# Fitting an antibody to a helical face of a DUF4286 protein

A helical surface that mixes carboxylates, amides and exposed hydrocarbon poses a chemical problem: a binder must cover the nonpolar parts without stranding polar groups away from water. Here an antibody Fv faced such a surface on a DUF4286 family protein from a Chitinophagaceae bacterium. All structures and binding effects described below were predicted by computation, and none was measured.

Target sequence: MIVYNITMQVSWAVHVAWRQWLADEYLPAILATGLFTHYQLVRVMEVDEEEGATYAMQLYSSDIQTFREFRNSHLPGLQNIERNLWGDNVFSFNSLMEVIN

Starting Fv: VH: DVQLKQSGSSLVQPSQSLSVTCTVSGFSLTDYYVHWVRQSPGKGLEWLGVILLHPLAVYNAAFISRLSITKDNSKSQVFFKMNSLQARDTAIYYCARGQGPGAPFDPLKYWGQGTSVTVSS VL: DIQVTQTPSSLSASLGGKVTITCKTSQDIYDNLAWYQHKPGKGPRLLIHYASNLEPGIPSRFSGSGSGRDYSFSISNLEPEDIATYYCLQYHIDATFGGGTKLEIK

Computed backbone of the complex, before any changes:
């Protein structure tokens, strides 16, 4: 089981619009690929929120090859849309992890 | 039964605006993106932009300053507006249906009939 | 920005012959390449997606190949209906068409 974690720092200036877009557009688009079996969206607590809020989206893929299909054929286009809409108001970074237990 | 029908061809004076309406049937604008592409003698096919499910749009950087794409889901209509047309903007303008939000730039299969636009010099 | 260079810009060939068109990209696009046919008065027609996957209803005399940054499209056994302009499309990050290849048949 592979976990693809996307951490997103979202400025307060776009926070409301970004939350709506995430729920209505981005997360459904990612799930529509059919390449993830589970997900969890969390807000990161006890961090510096002067500039905005921090969220993590944890996406569970059955194996590394299924994740690589997402990375090669879906992720670049989805990230292009994210960057065009939000620019410097959203900063994202990613981790690829394996479930140990 | 997927169809995209485009409004009127135009003869446009330099610096004027182009407006094209794309009316869709056989699918919902809440499920699919609609893209705009033009074909011109000088540059062939060019991708112009896309209207998303949430009615935000993404544009080709070369056109972003003068292009607006909007929609009305209840009327099944997408609206294309381009300002400040010049002779180089003479082209056939197409709307086309995307494949779905998980593959936002996947190849377009369903196309409108095209709107021929001539900008007089 | 992914740059797409399509060659040649025009071709002339005989009926029953074979032509090959190439597209080169400025970076790896992981087979996210399509081929279109465009005739006057009609919308573009998708022929091939994912570099080599023939669309339903497209004759098998159309083919695509390549990987990485280098892709090819071929039409064998040329027919008069193949007179058209052909375009590649990269769709890895965004949508960028090649410059097009105008095919004429002698």
């Amino acid at each position: 089981m592979i976990v693809y974690n996307i951490t997103m720092q979202v400025s307060w200036a776009v926070h409301v619009a970004w939350r709506q877009w995430l729920a209505d557009e981005y997360l459904p688009a990612i799930l529509a690929t059919g390449l993830f079996t589970h997900y969890q969206l969390v807000r990161v607590m006890e961090v510096d929120e002067e500039e905005g809020a921090t969220y993590a989206m944890q996406l569970y893929s059955s194996d590394i090859q299924t994740f690589r299909e997402f990375r090669n054929s879906h992720l670049p286009g989805l990230q292009n849309i994210e960057r065009n809409l939000w620019g410097d108001n959203v900063f994202s970074f990613n981790s690829l992890m394996e479930v140990i237990n | 039964d997927v169809q995209l029908k485009q409004s009127g061809s135009s003869l446009v004076q330099p610096s004027q605006s182009l407006s094209v309406t794309c009316t869709v049937s056989g699918f919902s604008l809440t499920d699919y993106y609609v893209h705009w592409v033009r074909q011109s003698p000088g540059k062939g096919l060019e991708w112009l932009g896309v209207i998303l499910l949430h009615p935000l749009a993404v544009y080709n950087a070369a056109f972003i300053s003068r292009l607006s794409i909007t929609k009305d889901n209840s009327k099944s209509q997408v609206f294309f507006k381009m300002n400040s047309l010049q002779a180089r903007d003479t082209a056939i303008y197409y709307c086309a249906r995307g494949q779905g939000p998980g593959a936002p730039f996947d190849p377009l299969k369903y196309w409108g009939q095209g709107t021929s636009v001539t900008v007089s010099s | 920005d992914i740059q797409v260079t399509q060659t040649p810009s025009s071709l002339s060939a005989s009926l029953g012959g074979k032509v090959t068109i190439t597209c080169k990209t400025s970076q790896d696009i992981y087979d996210n390449l399509a081929w279109y046919q465009h005739k006057p008065g009609k919308g573009p027609r998708l022929l091939i997606h994912y570099a080599s996957n023939l669309e339903p209803g497209i004759p098998s005399r159309f083919s695509g190949s390549g990987s990485g940054r280098d892709y090819s499209f071929s039409i064998s056994n040329l027919e008069p209906e193949d007179i058209a302009t052909y375009y590649c499309l990269q769709y890895h990050i965004d949508a960028t068409f090649g410059g097009g290849t105008k095919l004429e048949i002698k």

Numbering is sequential along each chain. Antibody residues carry the label VH or VL, and unlabelled residues belong to the target. Each step was compared with the reference, the best design up to that point.

## CDR-H2 and the surface around Glu25

In step 1, VH Leu52 to Arg with VL Asn32 to Ser ranked far lower than the starting design. The leucine had lain against Glu25, Ile81 and Leu85, while the asparagine had hydrogen-bonded to the Asn72 backbone. The variant could not be placed reliably. Arginine might have suited the glutamate, but its charge probably sat poorly beside the aliphatic side chains, and serine may have been too short to keep the bond.

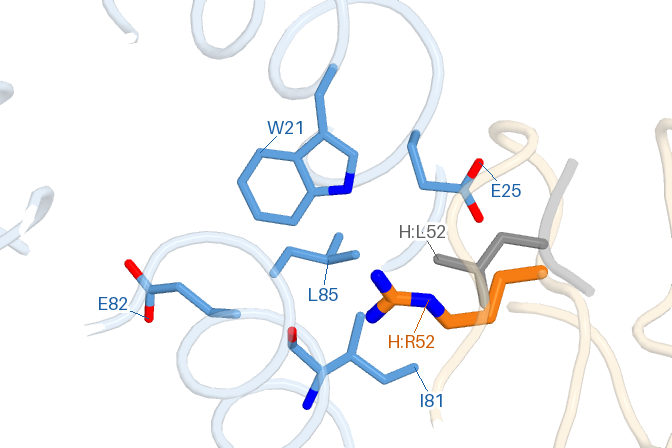
VH Leu52 to Arg is laid onto the earlier pose, with the old side chain gray, the new one orange, and target residues including Glu25, Ile81 and Leu85 blue. In every panel, a dashed line is a polar contact in that particular model; the text follows the consensus of the predictions, so the two can differ.

Step 2 combined VH His54 to Lys, VH Leu56 to Trp and VL Asp94 to Asn, and ranked higher. The lysine kept a backbone hydrogen bond to Glu25 and exchanged contact with Gln20 for the acidic Asp24 and Glu25. Where leucine had met Leu85, the broader tryptophan also covered Trp21 and Glu25. VL position 94 still only grazed Asn80, and VH Tyr33 lost its bond to Glu25. Complementary charge and wider burial plausibly helped, although no mutation was isolated. All three entered the reference.

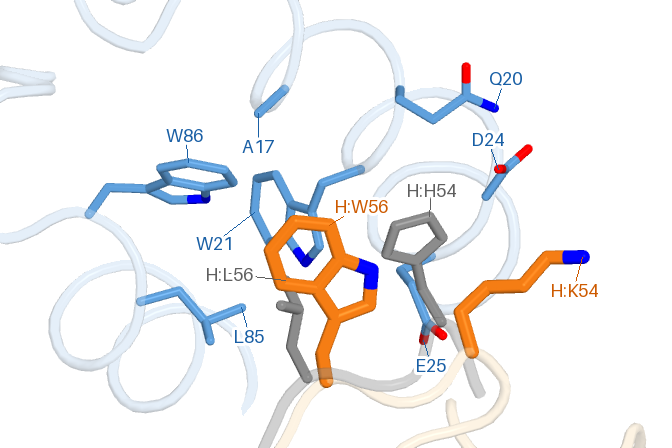
VH Leu56 to Trp and VH His54 to Lys are shown with Trp21, Asp24, Glu25 and Leu85.

## The CDR3 loops around Gly77

Step 3, VH Phe105 to Trp with VL His92 to Leu, ranked far lower. The indole kept phenylalanine's contacts with Gly77 and Ile81 and hydrogen-bonded to the Gly77 backbone, but gave up Asn80. Leucine rested against Ser73 and Pro76 and could not reproduce histidine's side-chain bond to the Asn72 backbone. VH Lys54 gained a salt bridge to Asp24, yet VH Leu52 left Ile81 and VH Val58 left Leu85, suggesting a cost in nonpolar contact elsewhere.

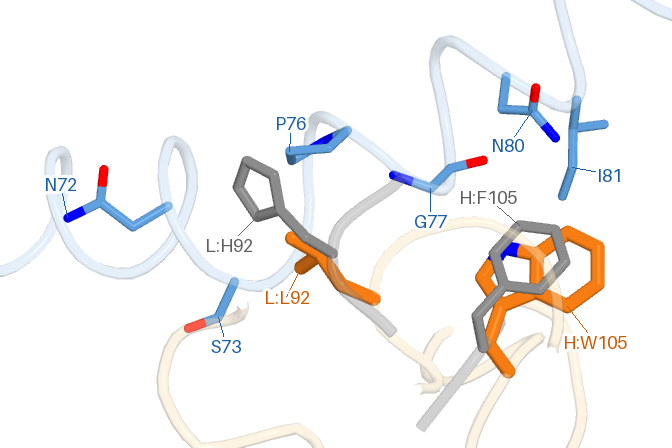
VL His92 to Leu and VH Phe105 to Trp appear beside Asn72, Pro76, Gly77 and Ile81.

Step 4 repeated VH Phe105 to Trp and VL His92 to Leu, added VL Asp31 to Lys, and ranked lower than the reference. The histidine's bond to Asn72 was again lost, though VL Leu92 now made a main-chain hydrogen bond with Gly77. Comparison with step 3 suggested that the lysine softened the loss. Neither residue at VL position 31 touched the target steadily, so direct contact did not explain this.

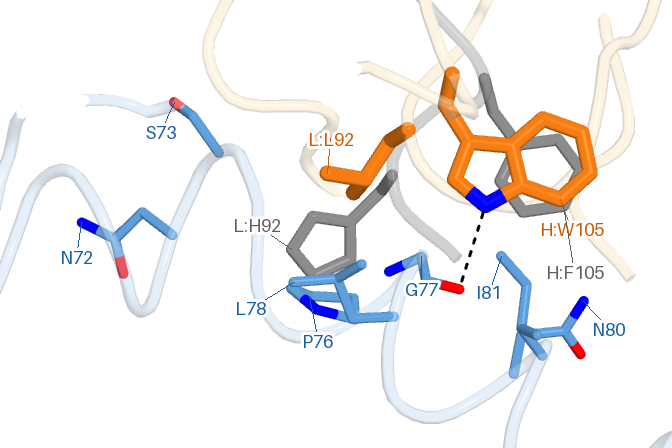
VL His92 to Leu and VH Phe105 to Trp are drawn with Ser73, Pro76, Gly77 and Leu78.

With VH Ala103 to Leu and VL His92 to Leu, step 5 ranked far lower. The larger VH side chain merely brushed His74, as alanine had. VL Leu92 again traded Asn72 for Ser73 and Gly77, and although VL Asn94 bonded to Asn80, VH Pro104 lost Gly77 and VH Val58 lost Leu85. The added bulk apparently buried too little to offset the losses.

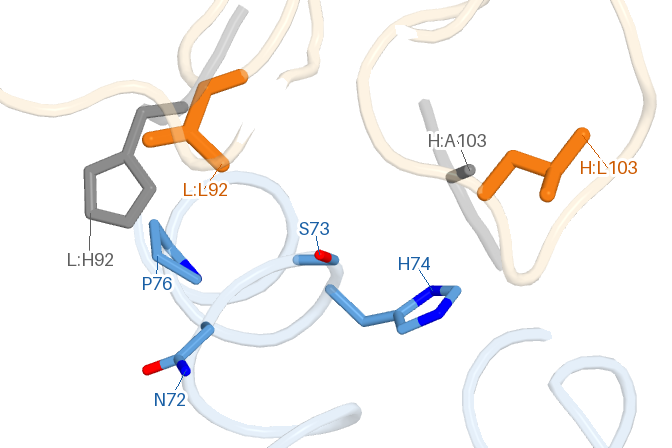
VL His92 to Leu and VH Ala103 to Leu are shown near Asn72, Ser73, His74 and Pro76.

## CDR-L1 and the nonpolar centre

Step 6 introduced VH Tyr59 to Arg, VH Pro104 to Arg and VL Asn32 to Gln, and ranked far lower. No dependable complex emerged. The proline had fitted against Gly77, Leu78 and Ile81, a nonpolar patch probably better suited to a compact ring than to a long cation. Glutamine preserved the amide that had bonded to Asn72, but may have carried it too far out.

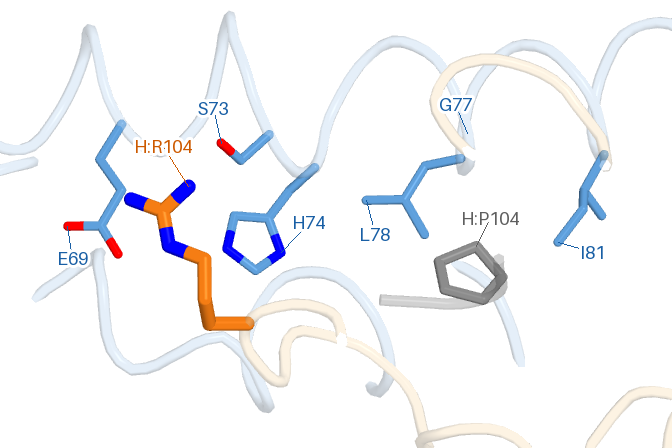
VH Pro104 to Arg is superimposed on the earlier pose near His74, Gly77, Leu78 and Ile81.

VH Tyr33 to Ile, VH Tyr59 to Gly and VL Asn32 to Gln made up step 7, which ranked far lower. Its placement was also uncertain. Both tyrosines had been marginal contacts, VH Tyr33 near Glu25, Ala29 and Ile81, and VH Tyr59 near Asn84. Their rings may have supported the loops, or the disturbed bond to Asn72 may have mattered more.

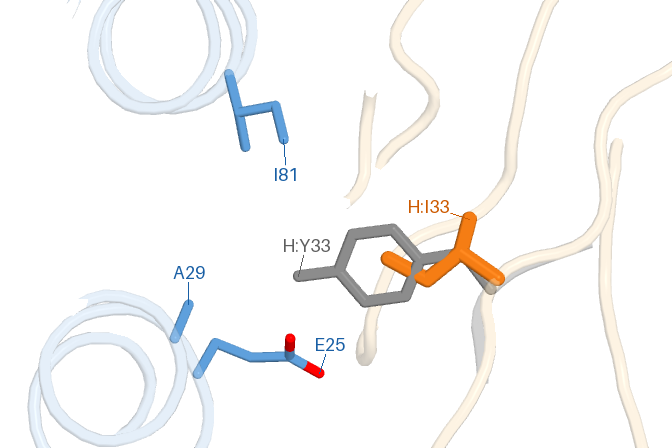
VH Tyr33 to Ile is laid onto the earlier pose beside Glu25, Ala29 and Ile81.

In step 8, VH Trp56 to Leu, VH Phe105 to Gln and VL Asn32 to Pro together ranked far lower. The antibody shifted, leaving leucine only skimming Ala17 and Trp21. Glutamine kept Asn80 but lost Gly77 and Ile81, and proline had no donor for the Asn72 backbone. New hydrogen bonds from VH Tyr33 to Trp21 and Glu25 apparently could not compensate.

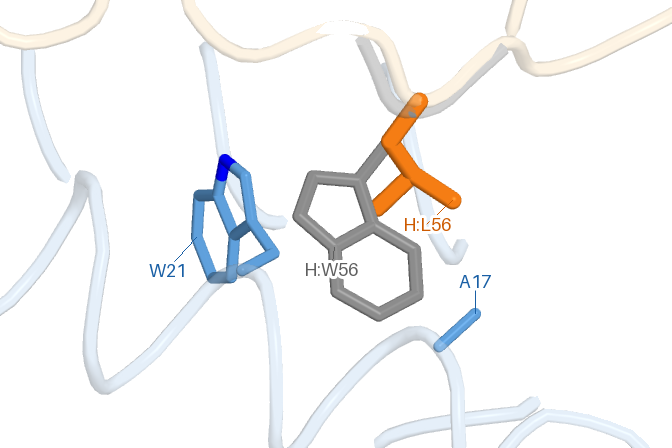
VH Trp56 to Leu is shown near Ala17 and Trp21, with the old binder laid onto the new pose.

## The VH loops and the rim of the site

Step 9 paired VH Pro55 to Arg with VH Gln99 to Leu and ranked higher. Proline had made no lasting contact, whereas the long, polar arginine hydrogen-bonded to Gln20. VH position 99 had no steady partner before or after, but neighbouring CDR-H3 residues lost contacts with Ala29, His74 and Gly77. The gain could have come from the new bond or from altered loop shape. Both mutations were carried into the reference.

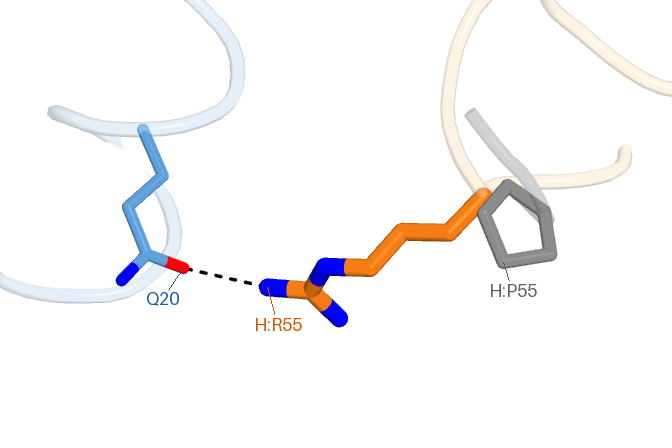
VH Pro55 to Arg is drawn with Gln20.

Step 10, comprising VH Trp56 to Gly, VH Lys109 to Ala and VL His92 to Ser, ranked far lower. Glycine removed the ring that had covered Gln20, Trp21, Glu25 and Leu85, while VH position 109 remained without a steady contact. The antibody adopted another pose, with VL Ser92 bonding to Arg83 and Asn84 instead of Asn72 and Gly77. Like step 8, this suggested that the tryptophan helped fix the orientation.

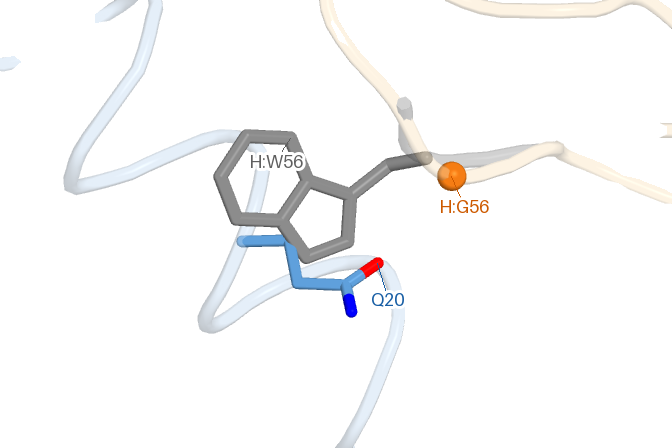
VH Trp56 to Gly appears near Gln20, with the old binder superimposed on the new pose.

For step 11, the mutations were VH Gly102 to Glu, VH Phe105 to Ser and VL Tyr50 to Val, and the design ranked far lower. Glutamate, like glycine, only grazed Ala29 and Ala32, which offered no countercharge. Serine lost the ring's contacts with Gly77 and Ile81, and valine lost a faint one with Ser73. The VL hydrogen bonds to Asn72 also vanished, so the disturbance seemed to spread beyond the mutated sites.

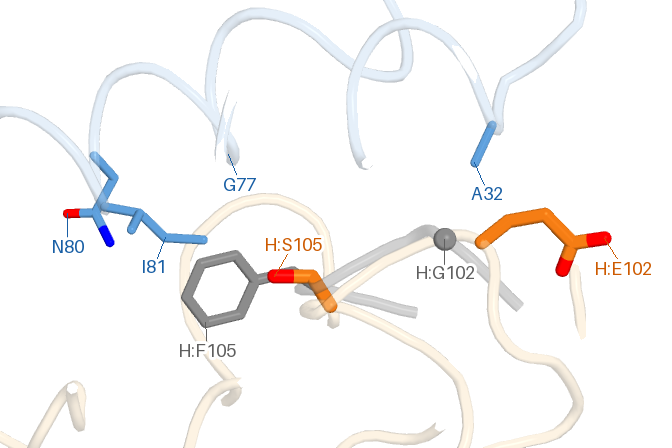
VH Gly102 to Glu and VH Phe105 to Ser are shown with Ala32, Gly77, Asn80 and Ile81.

Step 12 brought VH Leu53 to Phe, VH Arg55 to Gly and VL His92 to Tyr, and ranked about level with the reference, which was retained. Phenylalanine kept the backbone bond to Glu25 and added contact with Glu25, Pro28 and Ala29. Glycine forfeited the Gln20 bond, and tyrosine met Pro76 without bonding to Asn72 or Gly77. Added burial may have balanced the lost hydrogen bonds.

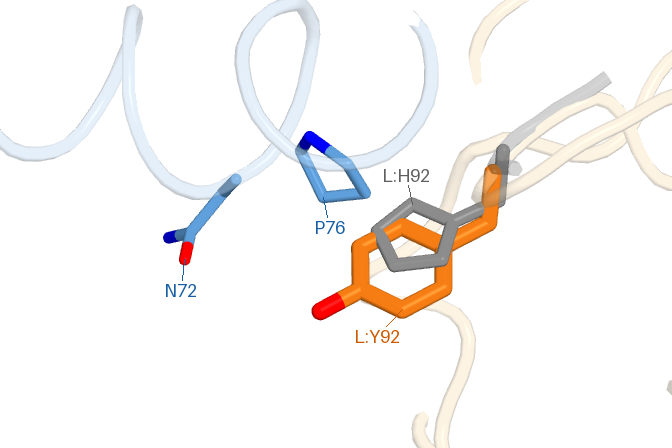
VL His92 to Tyr is drawn beside Asn72 and Pro76.

In step 13, VH Lys54 to Arg, VH Arg55 to Thr and VH Val58 to Ser ranked far lower. The modelled complex was too uncertain to interpret. Arginine preserved the charge that had faced Asp24 and Glu25, but threonine probably could not reach Gln20, and serine offered less nonpolar surface where valine had met Ile81 and Asn84.

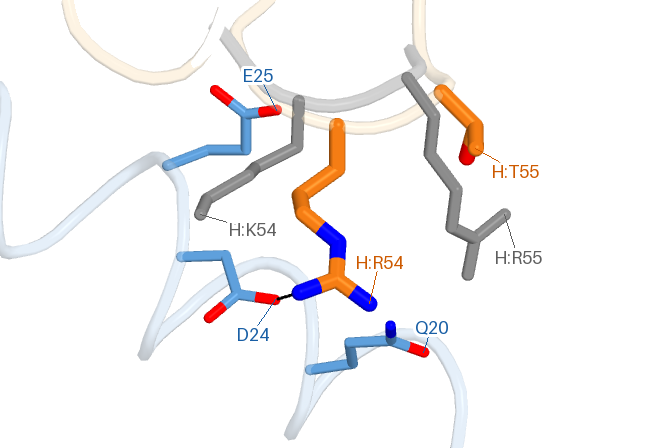
VH Lys54 to Arg and VH Arg55 to Thr appear with Gln20, Asp24 and Glu25.

The pair in step 14, VH Leu53 to Ile and VH Tyr59 to Gln, ranked lower. Isoleucine retained the backbone bond to Glu25 and also leaned against that residue, while glutamine lost a glancing contact with Asn84. These small differences did not explain the result.

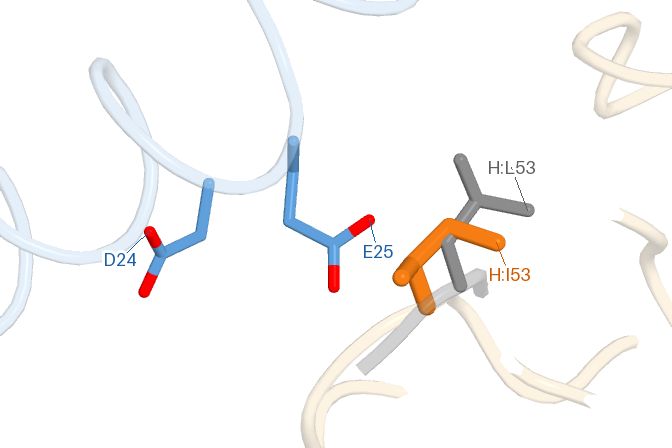
VH Leu53 to Ile is shown beside Asp24 and Glu25.

## CDR-H3 and CDR-L3 across the helices

Step 15 joined VH Ala103 to Leu, VH Phe105 to Trp and VL His92 to Leu, and ranked higher, becoming the reference. Where alanine had lacked a steady partner, VH Leu103 reached Ala32 and Thr33. The tryptophan kept Gly77 and Ile81 and added a bond to the Gly77 backbone. VL Leu92 kept Pro76 and the main-chain bond with Gly77, and gained Ser73. The VL bonds to Asn72 were lost, but VL Ile93 met Pro76 and VL Asn94 bonded to Asn80.

Subsets of these mutations had ranked lower in steps 3 to 5. They may have needed one another, or the background supplied by step 9; the variants did not distinguish these explanations.

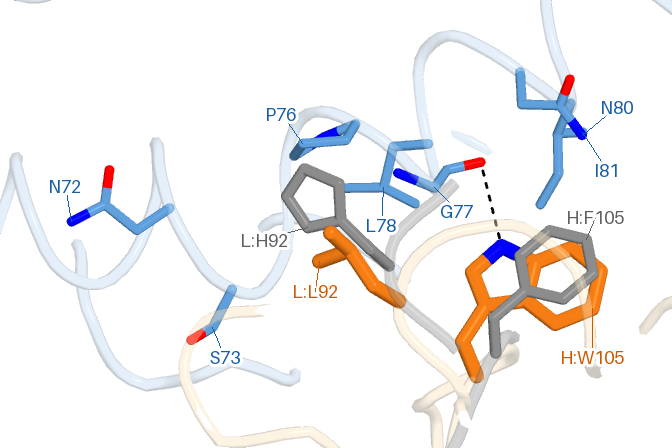
VL His92 to Leu and VH Phe105 to Trp are drawn with Ser73, Pro76, Gly77, Asn80 and Ile81.

## The whole interface

The design from step 15 was the best overall. It ranked far higher than the start, and its interface was predicted with confidence.

Final Fv: VH: DVQLKQSGSSLVQPSQSLSVTCTVSGFSLTDYYVHWVRQSPGKGLEWLGVILLKRWAVYNAAFISRLSITKDNSKSQVFFKMNSLQARDTAIYYCARGLGPGLPWDPLKYWGQGTSVTVSS VL: DIQVTQTPSSLSASLGGKVTITCKTSQDIYDNLAWYQHKPGKGPRLLIHYASNLEPGIPSRFSGSGSGRDYSFSISNLEPEDIATYYCLQYLINATFGGGTKLEIK

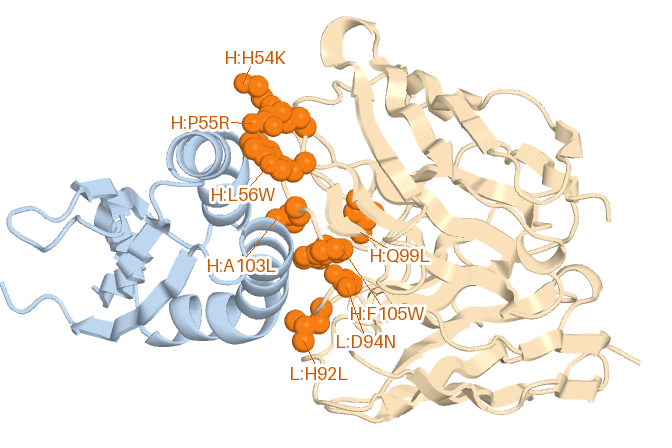
The final complex is shown with the target pale blue, the binder pale orange, and side chains that differ from the start as orange spheres.

In CDR-H2, the predictions favored a broad aromatic, VH Trp56, over Trp21 and Leu85, with aliphatic VH Leu52 and VH Val58 against Ile81. The loop's backbone bonded to Glu25, and cationic VH Lys54 formed a salt bridge with Asp24. VH Arg55 supplied a long donor for Gln20, although one variant did about as well without it.

Across the rest of the site, they favored compact VH Pro104 against Ala29 and Ile81, an aromatic at VH position 105 over Gly77, and small amides at VL positions 32 and 94 for Ser73 and Asn80. VH Leu103, VH Trp105 and VL Leu92 were favored only as a set, in the presence of VH Arg55 and VH Leu99.

The predictions disfavored designs that put arginine at VH position 52 or 104, removed the ring at VH position 56 or 105, or replaced VL Asn32 or VH Tyr59, although each such mutation came with others. The preferred binder covered the nonpolar centre with rings and aliphatic groups and directed its positive charges toward Asp24 and Gln20.